Researcher: An arginine in a target loop meets both a helix and a loop of our 70-residue minibinder. The target is Endonuclease V from Rhodotorula.

Target sequence: MAAPDPGLVAQWTADQLRQAALACFDDDDDLPFAAARASTTTLLPRAHPLAPTVHREDVDRLDVAGLDTVAGVDISFRDRSGDEGVAVLAVLSFPELKLVASFSRTVSLASTPYVHSYLSFREAHFFVDLVDELRRTRPDVPVPQVLFVDGNGRWHPRQAGSAVAVGVETGLPTVGIAKEFHPLHSPSLDSTSSSHSSPNDPPPFPTDYLTSQRGMRAACQALLQQRGDWLGLAPPSSTEHWGAALLSSPSRNAQNPIFVSPGHRLSLETSVRLALACTREGKIPEPVRVADRLGREEARKLWPRG

Starting binder: MSDFSIEYLAKDKDGKLTPITAEEFAAVLFAAPVTGMKKRRDDDGDPVIEAEIPLSEDSSVKSLIAIIRF

Backbone model:
Amino acid sequence: MAAPDPGLVAQWTADQLRQAALACFDDDDDLPFAAARASTTTLLPRAHPLAPTVHREDVDRLDVAGLDTVAGVDISFRDRSGDEGVAVLAVLSFPELKLVASFSRTVSLASTPYVHSYLSFREAHFFVDLVDELRRTRPDVPVPQVLFVDGNGRWHPRQAGSAVAVGVETGLPTVGIAKEFHPLHSPSLDSTSSSHSSPNDPPPFPTDYLTSQRGMRAACQALLQQRGDWLGLAPPSSTEHWGAALLSSPSRNAQNPIFVSPGHRLSLETSVRLALACTREGKIPEPVRVADRLGREEARKLWPRG
Amino acid sequence: MSDFSIEYLAKDKDGKLTPITAEEFAAVLFAAPVTGMKKRRDDDGDPVIEAEIPLSEDSSVKSLIAIIRF
């Protein structure tokens, strides 16, 4: 792929800075449901001074009073080019997590180049359009109180992942749900030889877990023991957590986290608890899982050979 | 969406601010996330939001600044 137009990247950067400036990464005062209680999170003792702190949610007490309607958005692509797909909005009841309404649209992304960390410009407007369609065509369906967006929110170089873009543009509280870890840290040159290979040394903690997918997987496997355990994700130069690596699956053998970050009008802690409250099977919250399933079904109808 | 503007600046180790272009700001962002997104008032008392990108210690420039006005 040719290098992106510097003028386009500068314009997109300005748009992302605007979105991040308008976003709210705290629980808004006028949420239509009770915010998560901070006292339900336990900080586990650290086994090593350099290990990150594990947060443990009380998964038996995920009571979110007033929450009755949630939604998820996702795009299912025709093929690996990512130039065509089906964008889906799935609206579910809560706590039942049953489909109430869905909206889909065949989309073309070919006119918007892919640039790393600028994915929202390919996708977010389709999700905004689907929310607008819901509001126009189905006033009988309750407006989603939380929208789960497939992708990152605040966990992003400019604090402006797709969940932020969608939240700011729709006004809805949003949570970003990413299946893969996207590092914000570069590998440190100061960790030239951190090997503790002596048989009598304790196993080294992966000190650069924020720098790679492999390191993050190793840290999660070593530290996350049960559903509701999560690691905070802080960007370089800050101790504030912009995201979480969360063990969400109810399966006893689950080892793969999801990556949760707030998009708009929600704190990280509330975003984690909402993701847990909406997870039934596997690691993916039902609103996103259902949007993905519906999108794949529609794509099979539209493009049966691919 | 057209109702905002951004001023881009480089801040040296003494705190002195020098204008830079949007393209210059965007060219260095890939290595460091924006960490400061604070509301404040400028010298004229107008509200602004300040975003900051800290740079490495071996740079004569301490950070890059974006001042966002609505």

How do they fit together?

Modeller: The structures and binding changes here all come from computer prediction, with nothing measured at the bench. The binder lies along a target helix, with its I6, F25 and I68 around target L17. Binder L29 and V34 touch that arginine, R158, and V34 forms a backbone hydrogen bond with target P157. Each trial alters the template, meaning the best design so far.

Researcher: What does A32→I/S56→P do?

Modeller: It is predicted to be harmless but no help, so the template stays. Neither binder loop position makes lasting contact with the target, before or after.

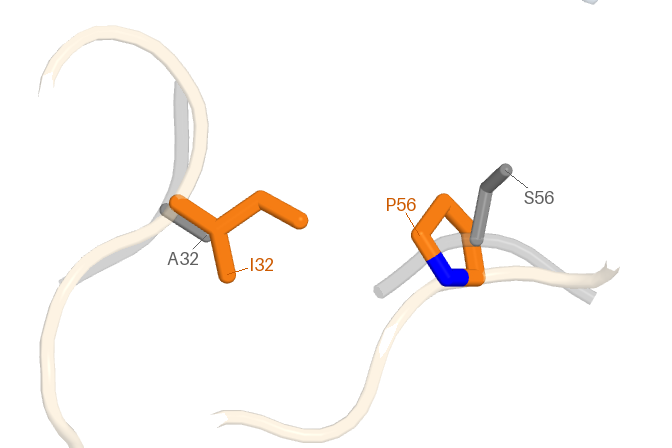
A32→I/S56→P, with no target residue near enough to draw; close-ups show old side chains in gray, new ones in orange and target residues in blue. Dashes in these pictures mark polar contacts in a single prediction; the discussion ignores those that don't recur across predictions.

Researcher: And L29→I/I68→E?

Modeller: Predicted binding is far weaker. In the template, L29 touches target T13 and R158, and I68 touches target L17; the variant cannot be placed reliably. A charge beside leucine is plausibly costly, but isoleucine may also fit the helix position poorly.

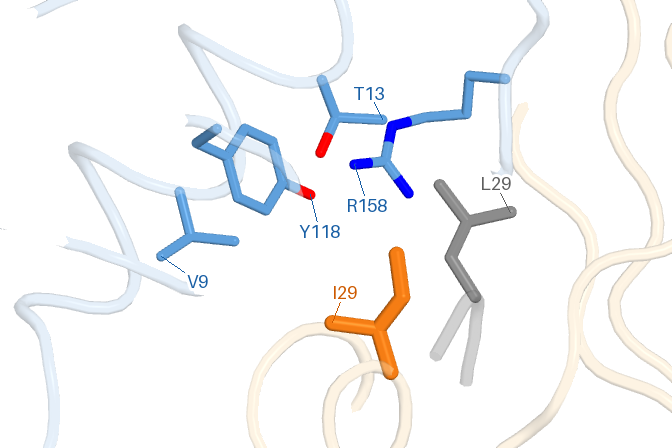
L29→I, with target V9, T13, Y118 and R158.

Researcher: What about L29→M/V34→L?

Modeller: Predicted binding is about the same, so neither is kept. M29 retains target R158 but loses T13. L34 preserves the bond to target P157, which uses only backbone atoms.

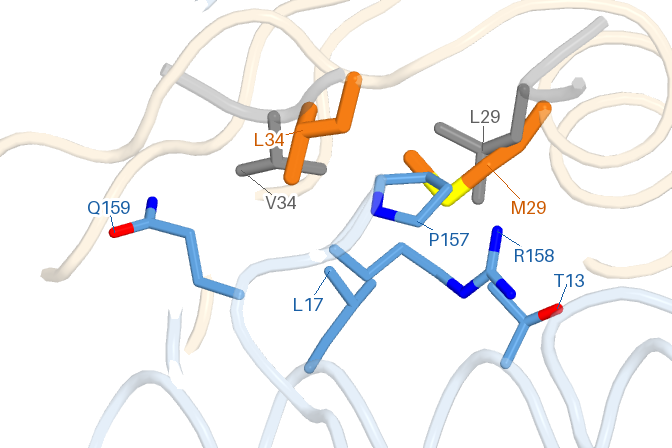
L29→M/V34→L, with target T13, L17, P157 and R158.

Researcher: How does E23→L/L29→M fare?

Modeller: It is predicted to bind more tightly and becomes the template. L23 gives up target A10 but stays on P6, whose nonpolar ring may suit leucine better than glutamate. M29 touches target T13 and R158, as leucine does. The binder loop also shifts: T35 takes over the backbone bond to target P157, and V34 moves onto target P236 and W242. Neither substitution can be credited alone.

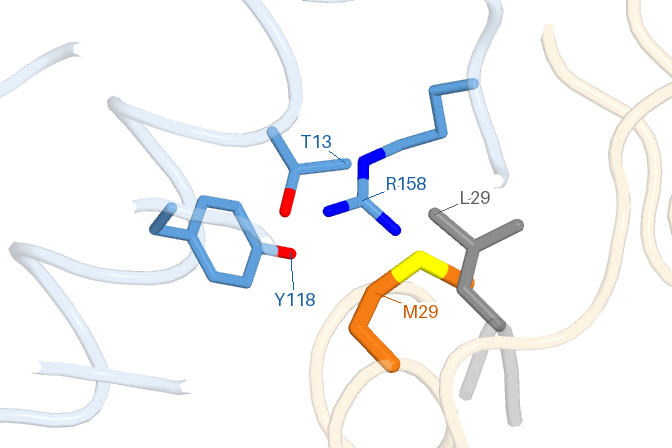
L29→M, with target T13, Y118 and R158.

Researcher: What happens with P33→A/T35→S?

Modeller: The pair is predicted to be very harmful, leaving no dependable binding arrangement. In the template, P33 only grazes target P157, while T35 rests against target R158 and bonds through its backbone to P157 and Q159. Proline's rigidity may help shape this loop, though the two effects are not separated.

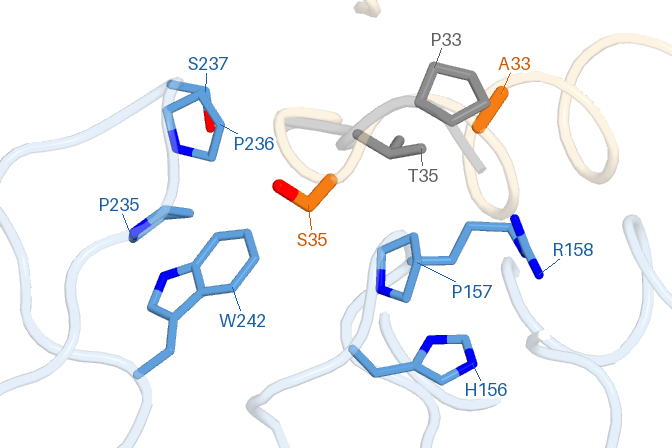
P33→A/T35→S laid onto the template's pose, with target P157, R158, P236 and W242.

Researcher: And A22→L/F25→Y?

Modeller: Much weaker binding is predicted, again without a reliable placement. Binder A22 skims target A10, and F25 lies against target T13 and L17. Leucine may crowd the helix, or tyrosine may bury a hydroxyl without a partner.

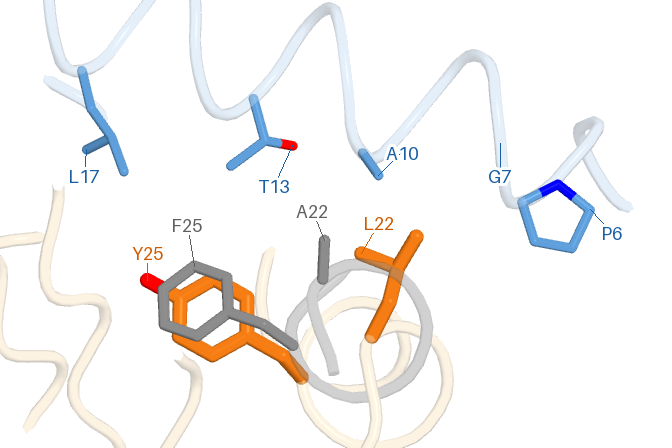
A22→L/F25→Y, with target P6, A10, T13 and L17.

Researcher: What does M29→L/P54→E give?

Modeller: It is predicted to bind far more weakly. L29 keeps target T13 but loses R158, and binder V34 leaves target P236 and W242 to bond with P157 again. Methionine may support the shifted loop in this template. Position 54 has no persistent target contact either way, but could matter through the fold.

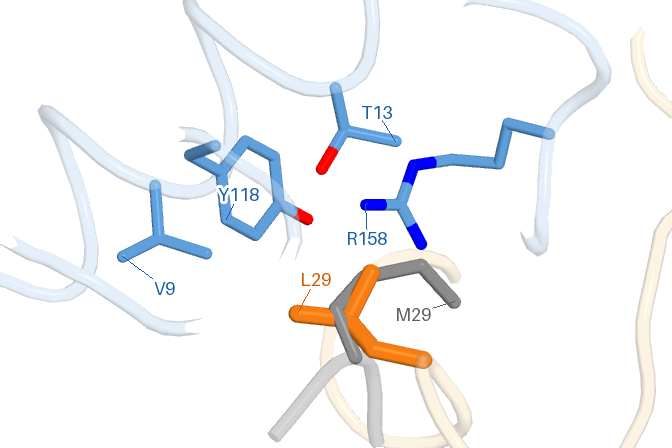
M29→L, with target V9, T13, Y118 and R158.

Researcher: How about F30→Q/I49→T?

Modeller: This pair is predicted to be helpful and is carried forward. Q30 only brushes target P4 and V9, where phenylalanine sits snugly, and T49 keeps the contact with target A21. Binder K39 gains a hydrogen bond to the backbone of A21, while binder T35 loses its bond to target Q159. Smaller polar side chains may let the binder settle differently.

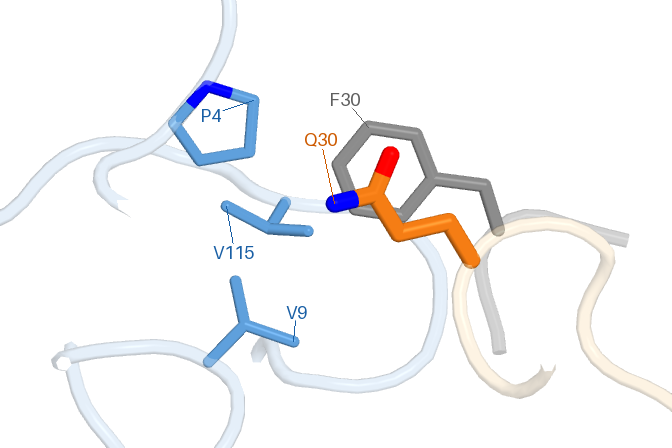
F30→Q, with target P4, V9 and V115.

Researcher: And L23→E/P33→A?

Modeller: Predicted binding weakens. E23 touches target A10 as well as P6, and A33 grazes target H185 as well as P157, but binder T35 slips off target R158. Either a less favorable partner for P6 or a looser loop could be responsible.

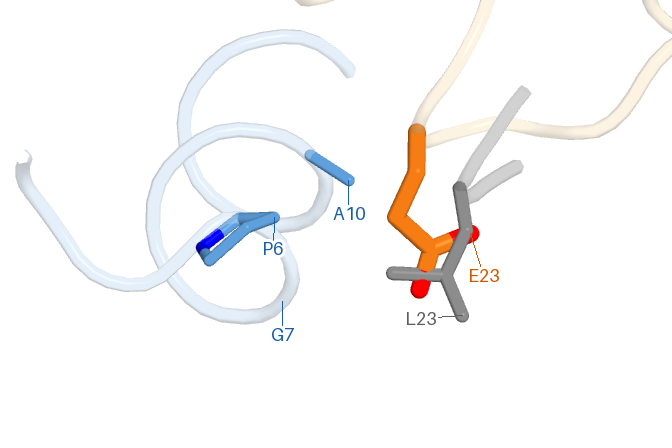
L23→E, with target P6, G7 and A10.

Researcher: What comes of I6→V/T35→S?

Modeller: It is predicted to be harmless, and the template is unchanged. The shorter V6 hardly reaches target A14 and L17. S35 keeps the backbone bond to target P157 and trades contact with R158 for further hydrogen bonding to P157 and Q159. Serine's tolerance here casts suspicion on P33→A in their earlier pairing, although the template differs.

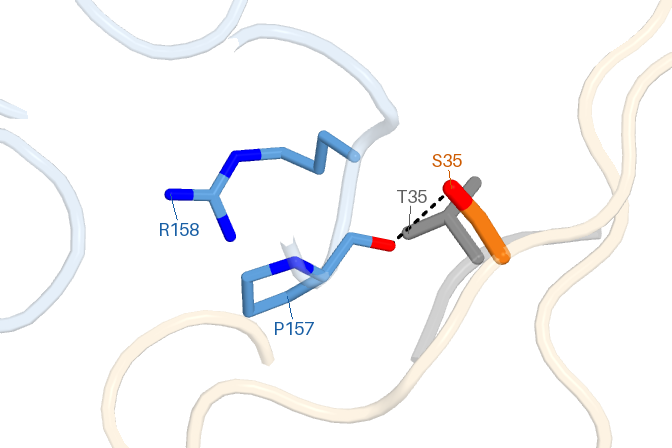
T35→S, with target P157 and R158.

Researcher: What about P33→I/K39→W?

Modeller: The variant is predicted to bind much more weakly. I33 takes the place of binder V34 on target L184, P236 and W242, and V34 returns to target P157. W39 loses lysine's bond to target A21. The displaced loop, the missing bond or both may explain the drop.

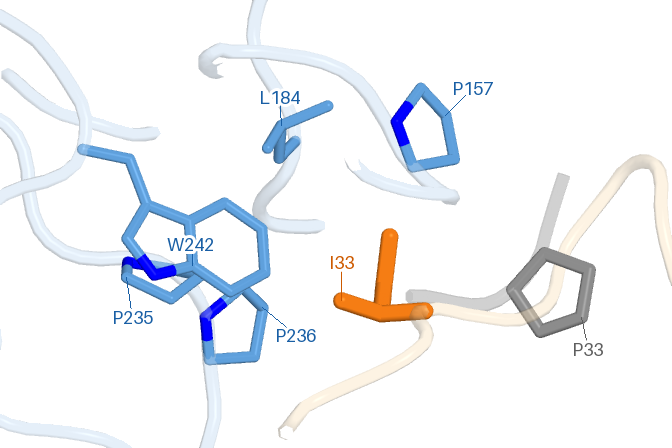
P33→I, with target P157, L184, P236 and W242.

Researcher: And M29→F/V34→W?

Modeller: Together they are predicted to be harmful. F29 reaches beyond target T13 to L17, Y118 and R158, and W34 adds target P157, P235 and S237 to valine's contacts. Yet binder F25 loses target L17, so the extra bulk may disturb the existing fit.

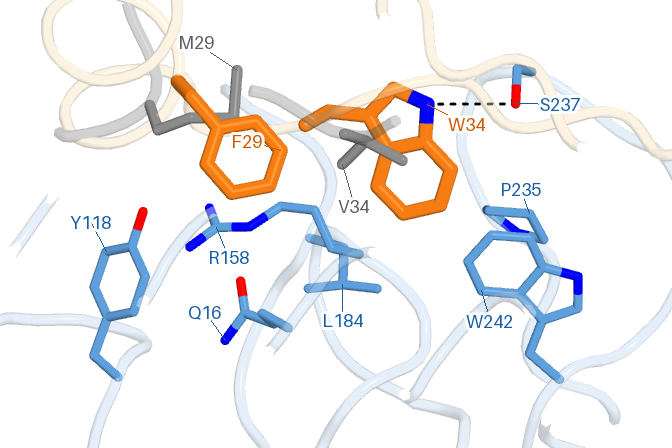
M29→F/V34→W, with target Y118, R158, L184 and W242.

Researcher: How does D3→W/F4→Q do?

Modeller: It is predicted to bind more weakly. Position 3 finds no stable partner either way, and Q4 still touches target R18. However, binder I6 exchanges target L17 for R18, and binder F70 loses R18. The ring of F4 may help organize these neighbors.

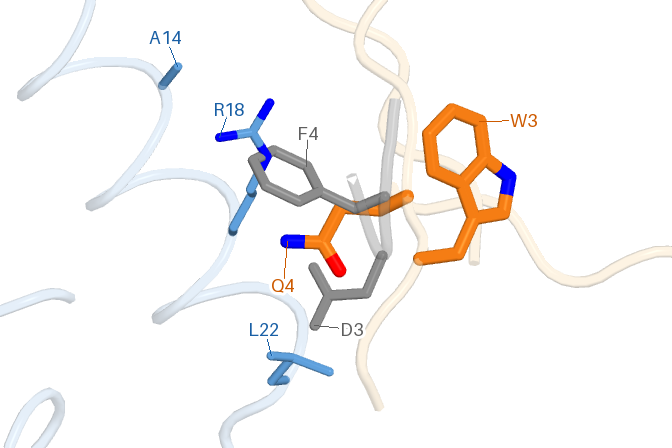
D3→W/F4→Q, with target A14, R18 and L22.

Researcher: What does L23→I/I68→A do?

Modeller: Predicted binding falls sharply. I23 keeps target P6 and adds G7, but A68 no longer reaches target L17 or A21. Binder F25 and M29 also lose target L17 and T13, respectively. Taken with I68→E, this suggests that position 68 needs nonpolar bulk, though neither trial isolates it.

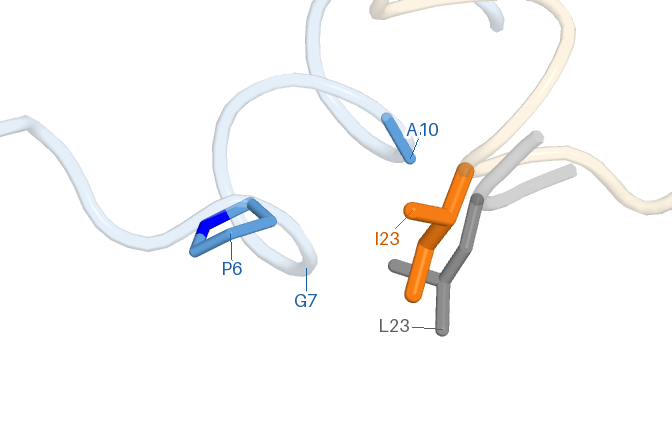
L23→I, with target P6, G7 and A10.

Researcher: And Q30→F/V34→I?

Modeller: These substitutions are predicted to be very harmful. F30 lies against target V115 and Y118, whereas glutamine skims P4 and V9. I34 leaves the patch around target W242 and takes the P157 backbone bond from binder T35. That rearrangement may be the cost, and either substitution could drive it.

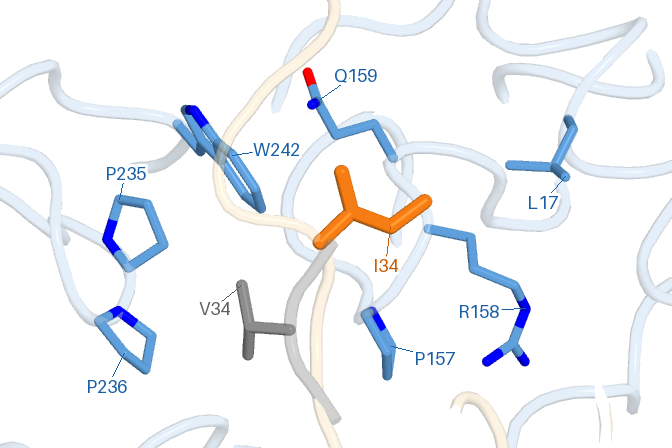
V34→I, with target P157, R158, P236 and W242.

Researcher: What about I53→A/S56→P?

Modeller: It is predicted to bind more tightly and becomes the template. Neither position has lasting target contact before or after, so their own contacts don't explain it. Elsewhere, the backbones of binder M29 and T35 gain hydrogen bonds to target R158 and Q159, respectively, and binder A32 meets target P157. The effect may pass through the binder's shape.

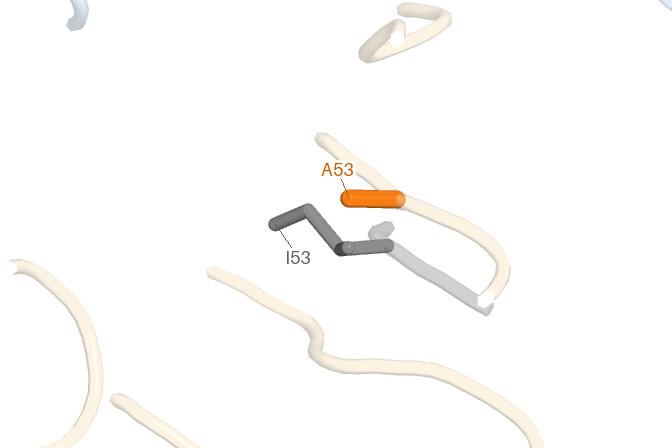
I53→A, with no target residue near enough to draw.

Researcher: Which design is best overall?

Modeller: That one, carrying E23→L/L29→M/F30→Q/I49→T/I53→A/S56→P. It is predicted to bind far more tightly than the start, with a confidently modelled interface.

Final binder: MSDFSIEYLAKDKDGKLTPITALEFAAVMQAAPVTGMKKRRDDDGDPVTEAEAPLPEDSSVKSLIAIIRF

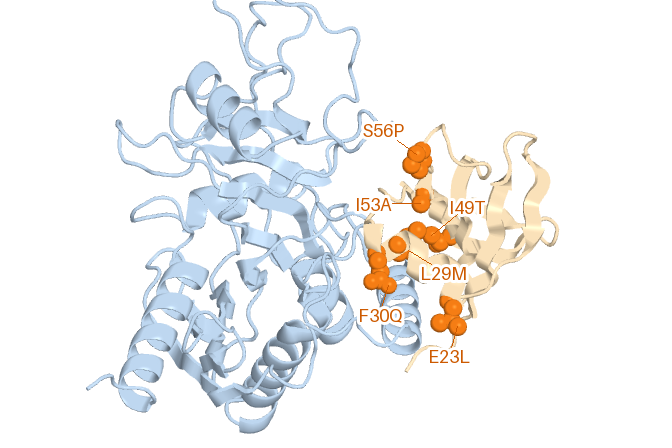
The final complex, with the target pale blue, the binder pale orange and side chains that differ from the start as orange spheres.

Researcher: So what does this target want from a binder?

Modeller: Along the target helix, the predictions favor nonpolar cover: binder I6, F25, M37 and I68 around target L17, aromatic F4 and F70 against target R18, and L23 on target P6. Polar Q30 and T49 fit alongside, with K39 bonding to the backbone of target A21.

At the target loops, they favor flexible binder M29 beside target R158, a backbone bond from threonine or serine at binder position 35 to target P157, and compact binder V34 on target L184, P236 and the strand residue W242, with proline kept at binder position 33.

Because substitutions come in pairs, these preferences remain inferences. The predictions argue against charging or shrinking binder position 68, adding polarity at 4 or 25, placing large rings at 29 and 34 together, and changes that move residue 34 off its hydrophobic patch.